The starting design was a 72-residue minibinder, with a short strand and a loop followed by three helices, modelled against an NTR domain-containing protein from stony corals (Scleractinia). All structures and binding outcomes here were computed, and none was measured in an assay.

Target: MGYLLILFFFSNAFISVCRACSCLPSHPQNEYCNSAFVIRAKVLSESTEQPLQTEPPETAIEEHIPAEFIQEQVYTLRILKIYKGAREINKTEGVEVYGSRRRTLRAKLYTPARASSCHVPLRNRTVYLLTGQILHNRLRTGGCKWRTEWSLITRKQRAGIRRFYGENCMCQVGMCFGSNCDKMLSGCEKVEWKAPMKEHCKSKHSYCMRDWSGDACAWRVSDEYKRCLKKIP

Starting binder: MFKNGSGTQISTPEDVIRLSNQFAEFALKLPSKEEQIEAFTDFAKVVIMHLKDEDHKEVMRQEKEKFIKSLQ

Predicted starting complex, target first:
Amino acid sequence: MGYLLILFFFSNAFISVCRACSCLPSHPQNEYCNSAFVIRAKVLSESTEQPLQTEPPETAIEEHIPAEFIQEQVYTLRILKIYKGAREINKTEGVEVYGSRRRTLRAKLYTPARASSCHVPLRNRTVYLLTGQILHNRLRTGGCKWRTEWSLITRKQRAGIRRFYGENCMCQVGMCFGSNCDKMLSGCEKVEWKAPMKEHCKSKHSYCMRDWSGDACAWRVSDEYKRCLKKIP
Amino acid sequence: MFKNGSGTQISTPEDVIRLSNQFAEFALKLPSKEEQIEAFTDFAKVVIMHLKDEDHKEVMRQEKEKFIKSLQ
């Protein structure tokens, strides 16, 4: 019985106009584990691509228009490092090697149209950590995917994308709601509704890792995490 | 445990319907109505804290309170 009431709550509440991209975030470890690619890249240029087809099928309805009929914003990237997905990236449309002596890898990154509330604003000449999926033989990302300027990546996050996130993808981060959250654990608990600043520090400086027994997952904290907590007002 | 494996858009009606279905599947497995209400209350807090539009947040807070009262 509660299913219909929950659905009515969200439907009624969302009838109000939503003008901004809102995102339910995930921990960087989840982002790494569930992305097809994780790269460090410099943005070279930006362009707009017309849809592959400009006239959707007559049977298509507006909210279900297939991706090939949607305008996309495209960034040309110089890939500086591939942390995940190298084999798949090299097969992907728009990924090319440039130069003869000092070879560089360039790629097209497809993102939502600029008019979308969830567009992905990337600045030229800026180096980013980027995550995303490979869909329809194209590198794609969205407004709610983990991305950040490379200068803002923490030491622990850098070690995460190089090694520790990938080694622990069997451990996922999730939320547990209600008073009876118990030990049905195949991952680690996010606590953002209880302790949002603690969650912030976990995202910056912690891993969800298998314990010594291999049976459960637990947060591995660090001195960086502890110092992060002391800075919270 | 409710999991979102990647950052999840909650900006359109379709996004909200999708998220509500995921939550309902989780919540209906809880053994009591009291636990379901508690889980919903916490879940609504998480959704509201991540909305960027302040007017939208306030509408959602009011609707949450109405909904909880209707269950009691």

The binder's strand paired with the target's strand at Met175, and its loop ran along target Ser22 to Pro25. Its second helix covered target Phe177 and Trp193, while all three helices met the target's hydrophobic N-terminal stretch. Each step was compared with the template, the best design up to that point.

The first step, p.Met49Lys, decreased predicted affinity sharply. Binder Met49, in the second helix, had rested against target Glu192 and Trp193, and the variant could not be placed with confidence. A charged lysine probably made a poorer partner for the tryptophan ring, despite the nearby glutamate.

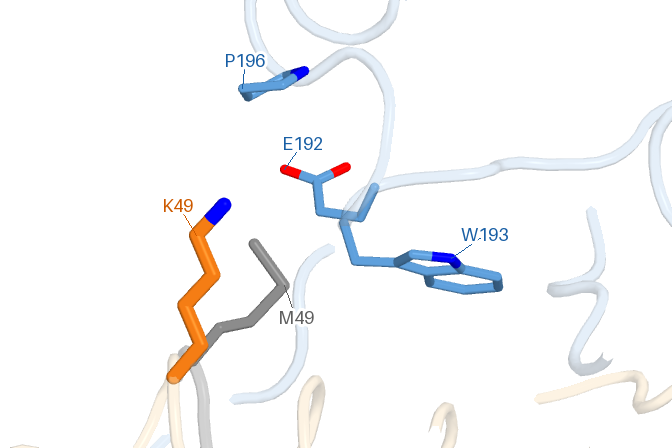
Position 49 near target Glu192, Trp193 and Pro196, with p.Met49Lys shown as the old side chain in gray and the new in orange, and the target in blue. Throughout, dashed lines are the polar contacts of just the one model drawn; the discussion ignores those that don't recur across predictions.

Next, p.Ser11Glu/p.Ser20Ala/p.His50Phe was predicted to be strongly deleterious. Binder Ser11 had hydrogen-bonded to the backbone of target Ser22, Ser20 had touched target Phe10, and His50 had met target Pro25 and hydrogen-bonded to Glu192. No reliable pose emerged. Losing those hydrogen bonds may have mattered, but no single swap could be blamed.

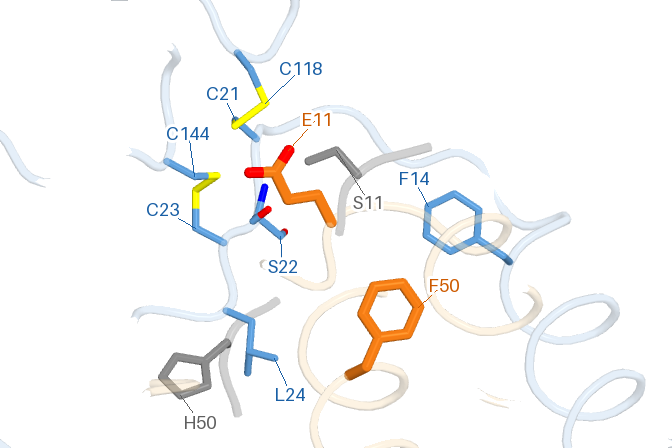
The p.Ser11Glu and p.His50Phe swaps overlaid on the template's pose, with target Phe14 and Cys21 to Leu24.

For p.Phe67Val, the predicted effect was very negative. Binder Phe67, in the third helix, had nestled among target Leu5, Ile6 and Phe9. The variant's placement was uncertain, perhaps because valine, though hydrophobic, was too short to fill the ring's space.

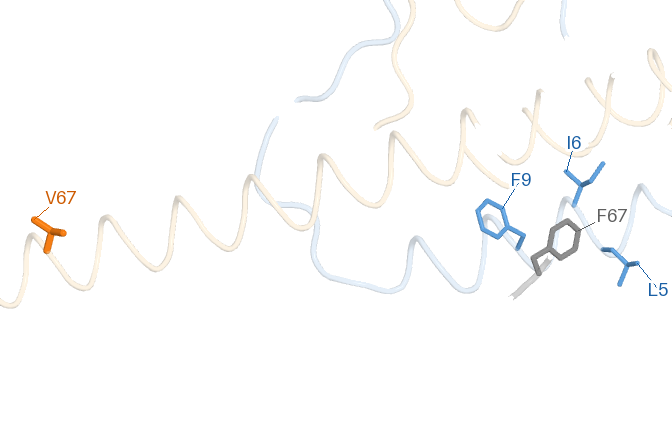
The p.Phe67Val swap overlaid on the template's pose, with target Leu5, Ile6 and Phe9.

Predicted affinity fell steeply with p.Asp53Phe. Binder Asp53, in the loop before the third helix, had only grazed target Arg19, and the variant had no dependable pose. An acid plausibly suited that basic neighbour better than a bulky ring, though so faint a contact hardly explained the drop.

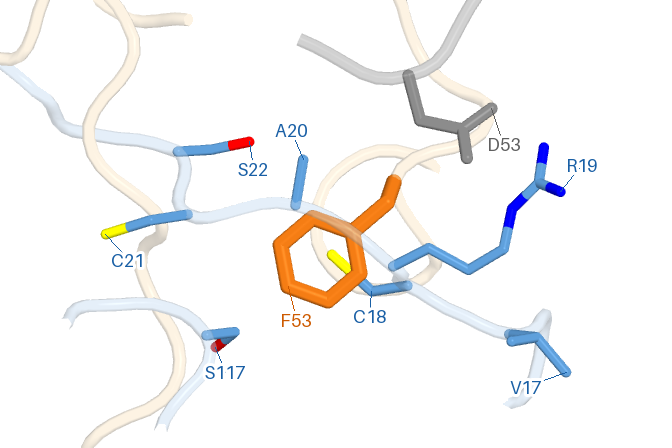
The p.Asp53Phe swap overlaid on the template's pose, with target Val17 to Ser22.

The combination p.Glu38Asp/p.Asp55Pro/p.Glu63Arg was expected to reduce affinity greatly. Binder Glu38 had hydrogen-bonded to target Ser179, Glu63 had lain against target Phe9 and Ala13, and Asp55 had no lasting partner. The modelled placement was unreliable. Shorter reach, proline in a helix or charge reversal could each have contributed.

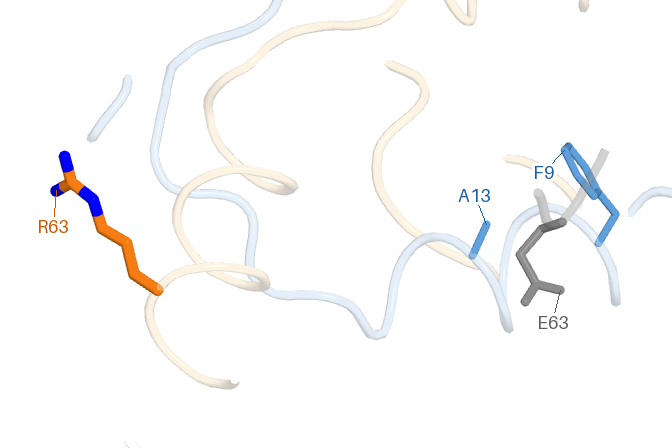
The p.Glu63Arg swap overlaid on the template's pose, with target Phe9 and Ala13.

With p.Asp55Asn, predicted affinity decreased markedly. Binder Asp55, early in the third helix, had made no persistent contact, and the variant could not be positioned reliably. The swap removed a negative charge while keeping the shape, but the contacts offered no explanation.

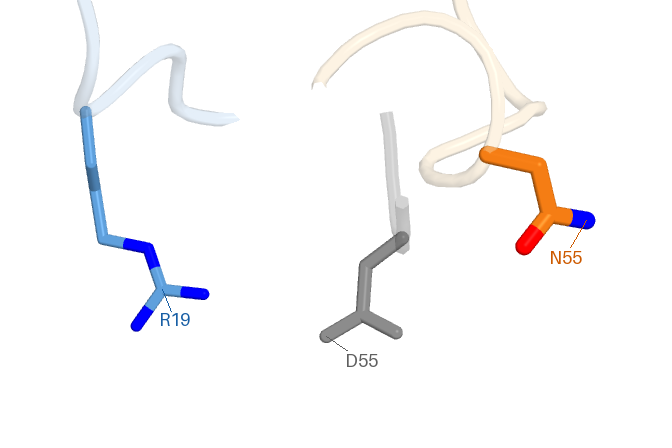
The p.Asp55Asn swap overlaid on the template's pose, with target Arg19.

The swap p.Ala24Lys increased predicted affinity. Binder Ala24, in the first helix, had touched target Tyr3, whereas lysine found no regular partner and the pose shifted. Binder Gly7 gained backbone hydrogen bonds with target Leu24 and Pro25, and Thr8 settled against that leucine. Binder Phe2 lost its side-chain contact with target Met175, and Asn4 and Gly5 lost hydrogen bonds to target Leu24 and Asn34, respectively. The benefit therefore seemed indirect, arising from the new seating. This variant became the template.

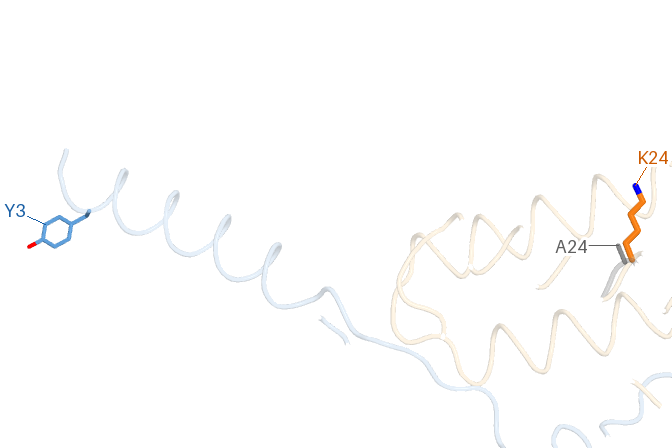
The p.Ala24Lys swap beside target Tyr3.

On that template, p.Gly5Leu was predicted to be neutral. The loop glycine had skimmed target Leu24 and Met175, while leucine pressed against both and reached Phe177. Binder Met1 and Val46 gained contacts, and Val47 lost target Leu24. The added hydrophobic contact brought no clear advantage, and the swap was not kept.

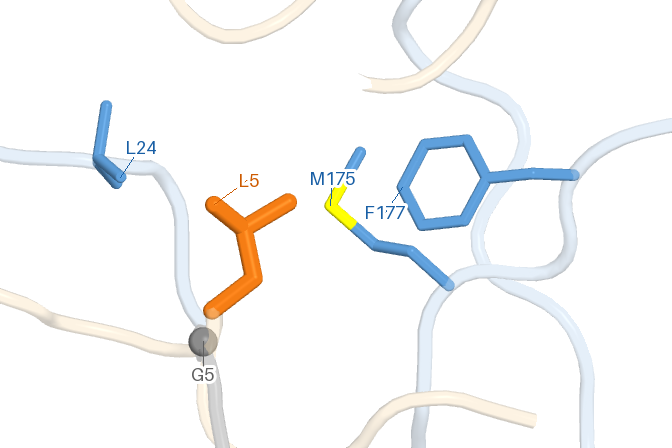
The p.Gly5Leu swap among target Leu24, Met175 and Phe177.

Predicted affinity was essentially unchanged by p.Glu35Gln. Binder Glu35, in the second helix, had only brushed target Asn180, and glutamine made no regular contact. Binder His50 also left target Leu24. The acidic charge apparently contributed little, and the template stood.

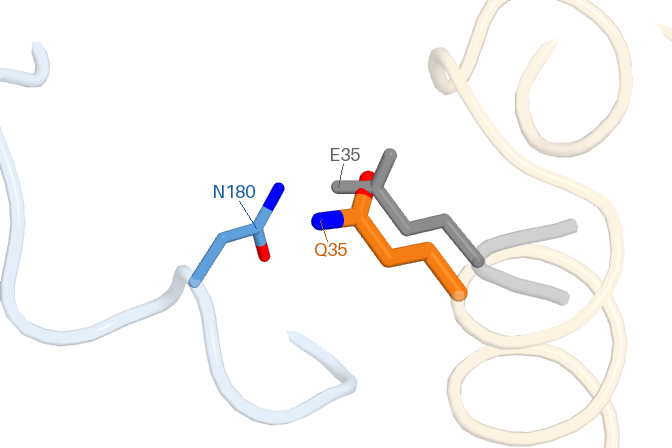
The p.Glu35Gln swap near target Asn180.

The step p.Lys3Phe/p.Gly5Leu/p.Phe26Lys was expected to enhance affinity. Binder Lys3 had grazed target Gln172 and Gly174, whereas Phe3 lay against target Phe177 and took over the backbone pairing with Met175 from binder Phe2. Binder Leu5 met target Leu24 and Phe177, and position 26 had no firm contact before or after.

Binder Met1 left target Gly174 and formed backbone hydrogen bonds with Phe177 and Asn180, while binder Asp42 lost target Trp193. The strand had apparently slid into a more favorable register. Since leucine alone had been neutral, the gain probably needed at least one of its companions. All three swaps entered the template.

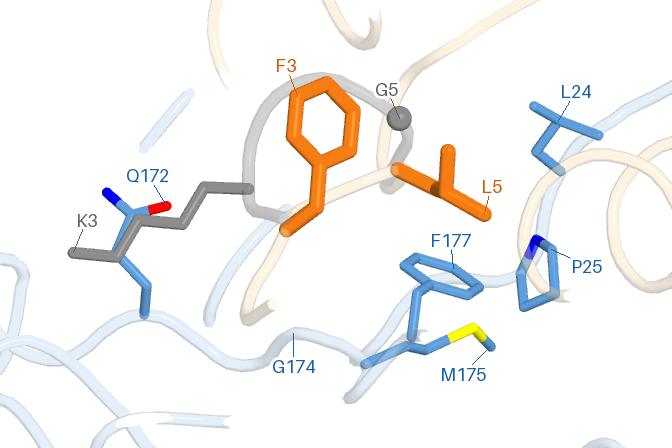
The p.Lys3Phe and p.Gly5Leu swaps with target Leu24, Gly174, Met175 and Phe177.

For p.Met1Phe/p.Lys52Glu/p.His56Lys, the predicted effect was strongly negative. Binder Phe1 added ring contact with target Phe177 but lacked methionine's backbone bond to Asn180. Binder Glu52 kept lysine's contacts with target Ala20 and Ser22 and added Cys21, while position 56 stayed peripheral. Binder Glu35 and Glu38 lost their hold on target Gly178 to Asn180, so loosening along that loop may have outweighed the additions.

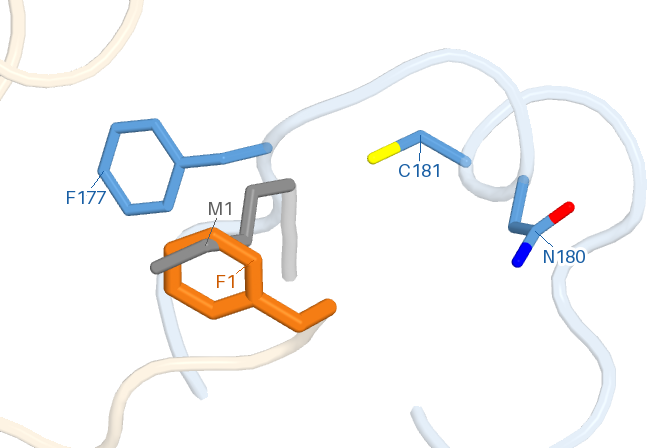
The p.Met1Phe swap with target Phe177, Asn180 and Cys181.

A large decrease in predicted affinity followed p.Asp42Gln/p.Leu51Gln/p.Asp53Glu. Binder Gln42 preserved aspartate's contacts with target Phe177 and Gly178. Position 51 moved from the fringe of target Ser22 to Phe14, and Glu53 lacked the salt bridge that Asp53 had by then formed with target Arg19. The pose shifted, adding hydrogen bonds to target Ser22 but separating binder Met1 from target Asn180 and binder Thr8 from target Leu24. The cause could not be narrowed to one swap.

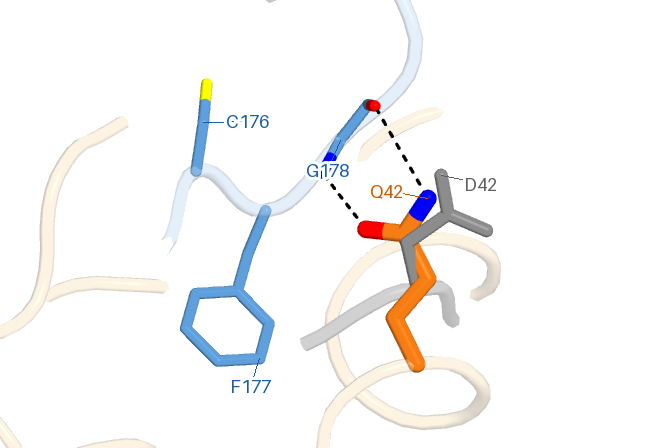
The p.Asp42Gln swap with target Cys176, Phe177 and Gly178.

The swaps p.Gln9Ser/p.Glu35Asn/p.Glu54Phe were predicted to be highly deleterious. Binder Gln9 had lain against target Cys21, Cys118 and Cys144, a patch that serine scarcely reached. Binder Asn35 lacked the hydrogen bond to target Asn180 that glutamate made in this template, and position 54 remained without a partner. The Arg19 salt bridge on the target also broke. Shortened side chains or an exposed ring might have been responsible.

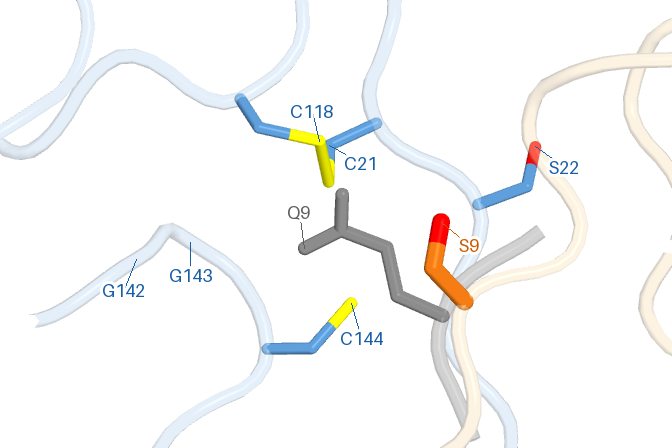
The p.Gln9Ser swap with target Cys21, Ser22, Cys118 and Cys144.

The predicted effect of p.Gln9Val was negligible. Of glutamine's cysteine partners, valine retained target Cys144. Binder Leu5, Asp42 and His50 gained contacts with target Pro25, Trp193 and Glu192, respectively, while binder Asp53 lost its salt bridge. These changes may have balanced out, and the template kept glutamine.

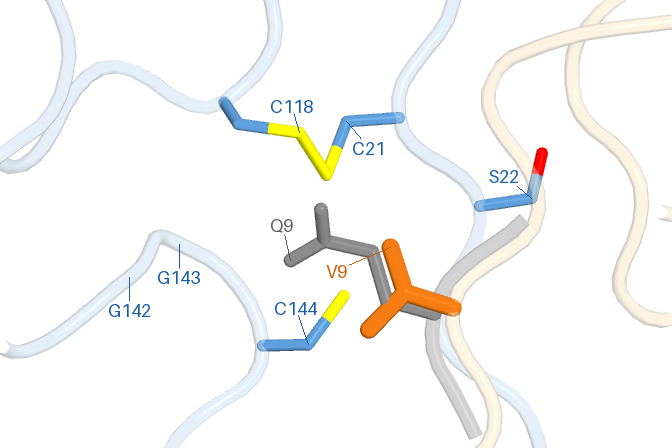
The p.Gln9Val swap with target Cys21, Ser22, Cys118 and Cys144.

Predicted affinity held steady with p.Glu35Asp. The shorter acid gave up the hydrogen bond to target Asn180, only skirting it and Ser179. That bond thus appeared dispensable on its own, and the swap was not adopted.

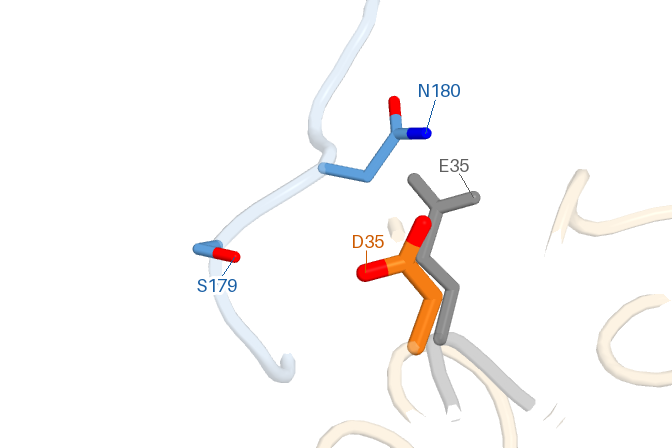
The p.Glu35Asp swap beside target Ser179 and Asn180.

The combination p.Phe3Glu/p.Val46Phe/p.His50Tyr was predicted to be neutral. Binder Glu3 kept the backbone pairing with target Met175 and the contact with Phe177. Binder Phe46 added target Leu24 and Pro25 to valine's partners, Met175, Phe177 and Trp193. Binder Tyr50 met target Pro25 as histidine had, and the Asp53 salt bridge was lost. Opposing effects could have cancelled, and the template was retained.

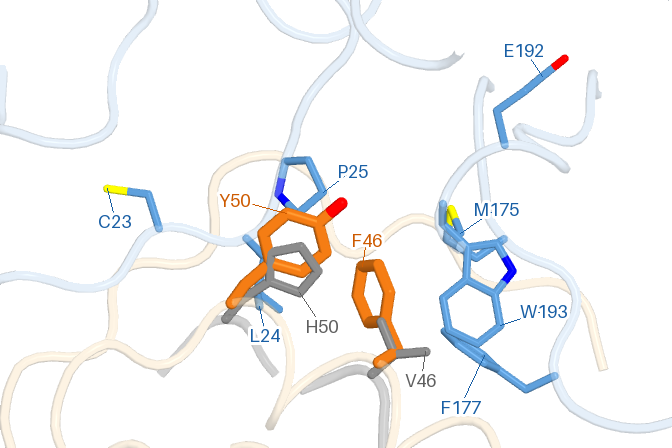
The p.Val46Phe and p.His50Tyr swaps with target Leu24, Pro25, Met175, Phe177 and Trp193.

With p.Leu5Lys, predicted affinity decreased. Binder Leu5 had contacted target Leu24 and Phe177, but lysine only brushed Leu24. Despite new contacts with target Val173 and Ser22, binder Met1 and Glu35 lost their bonds to target Asn180. Given that glycine had earlier matched leucine, a charge in this hydrophobic site was a likelier problem than lost bulk alone.

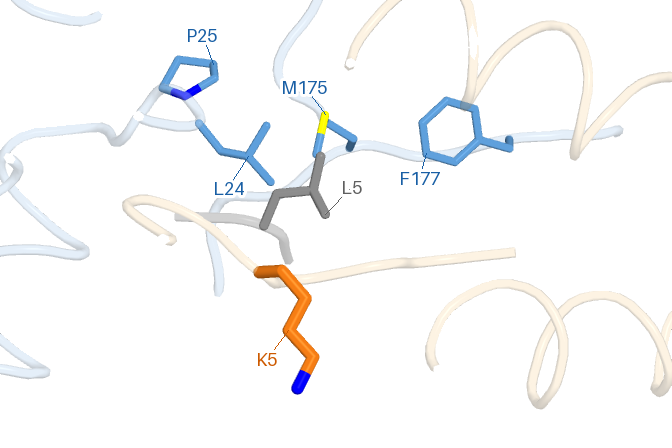
The p.Leu5Lys swap among target Leu24, Pro25, Met175 and Phe177.

The best design overall carried p.Lys3Phe/p.Gly5Leu/p.Ala24Lys/p.Phe26Lys. Its predicted affinity was far above that of the start, and its interface was modelled with confidence.

Final binder: MFFNLSGTQISTPEDVIRLSNQFKEKALKLPSKEEQIEAFTDFAKVVIMHLKDEDHKEVMRQEKEKFIKSLQ

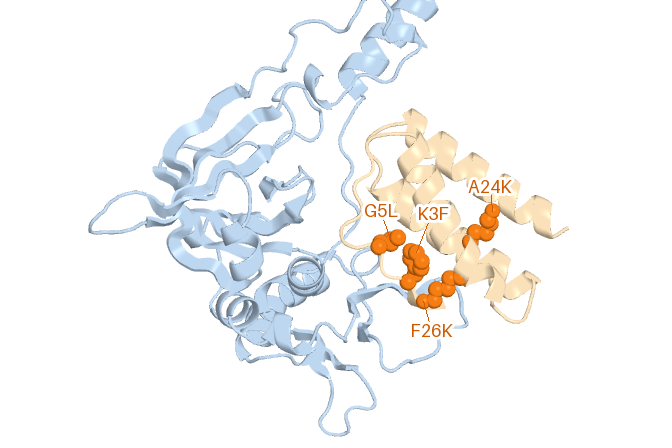
The final complex, with the target in pale blue, the binder in pale orange and the side chains that differ from the start as orange spheres.

The predictions favored a binder that paired its backbone with the target: positions 1 and 3 with target Met175, Phe177 and Asn180, and positions 8 and 10 with target Leu24 and Ser22. They also favored largely hydrophobic cover for target Phe177 and Trp193, supplied by binder Phe3, Leu5, Phe23, Ala39, Phe43, Val46 and Met49. At the rim, binder Glu38 and Asp42 offered hydrogen bonds to target Ser179 and Gly178, and Asp53 and Asp55 faced target Arg19, although the Asp53 bridge could be lost without a predicted penalty. Lysines at binder positions 24 and 26 were accepted without contacting the target, position 9 took glutamine or valine, and position 35 tolerated modest polar changes.

The predictions argued against lysine at binder positions 5 and 49, and against loosening the hold on target Gly178 to Asn180. In the starting design they also disfavored phenylalanine at 53, asparagine at 55 and valine at 67, though the final pose no longer held the target's N-terminal stretch.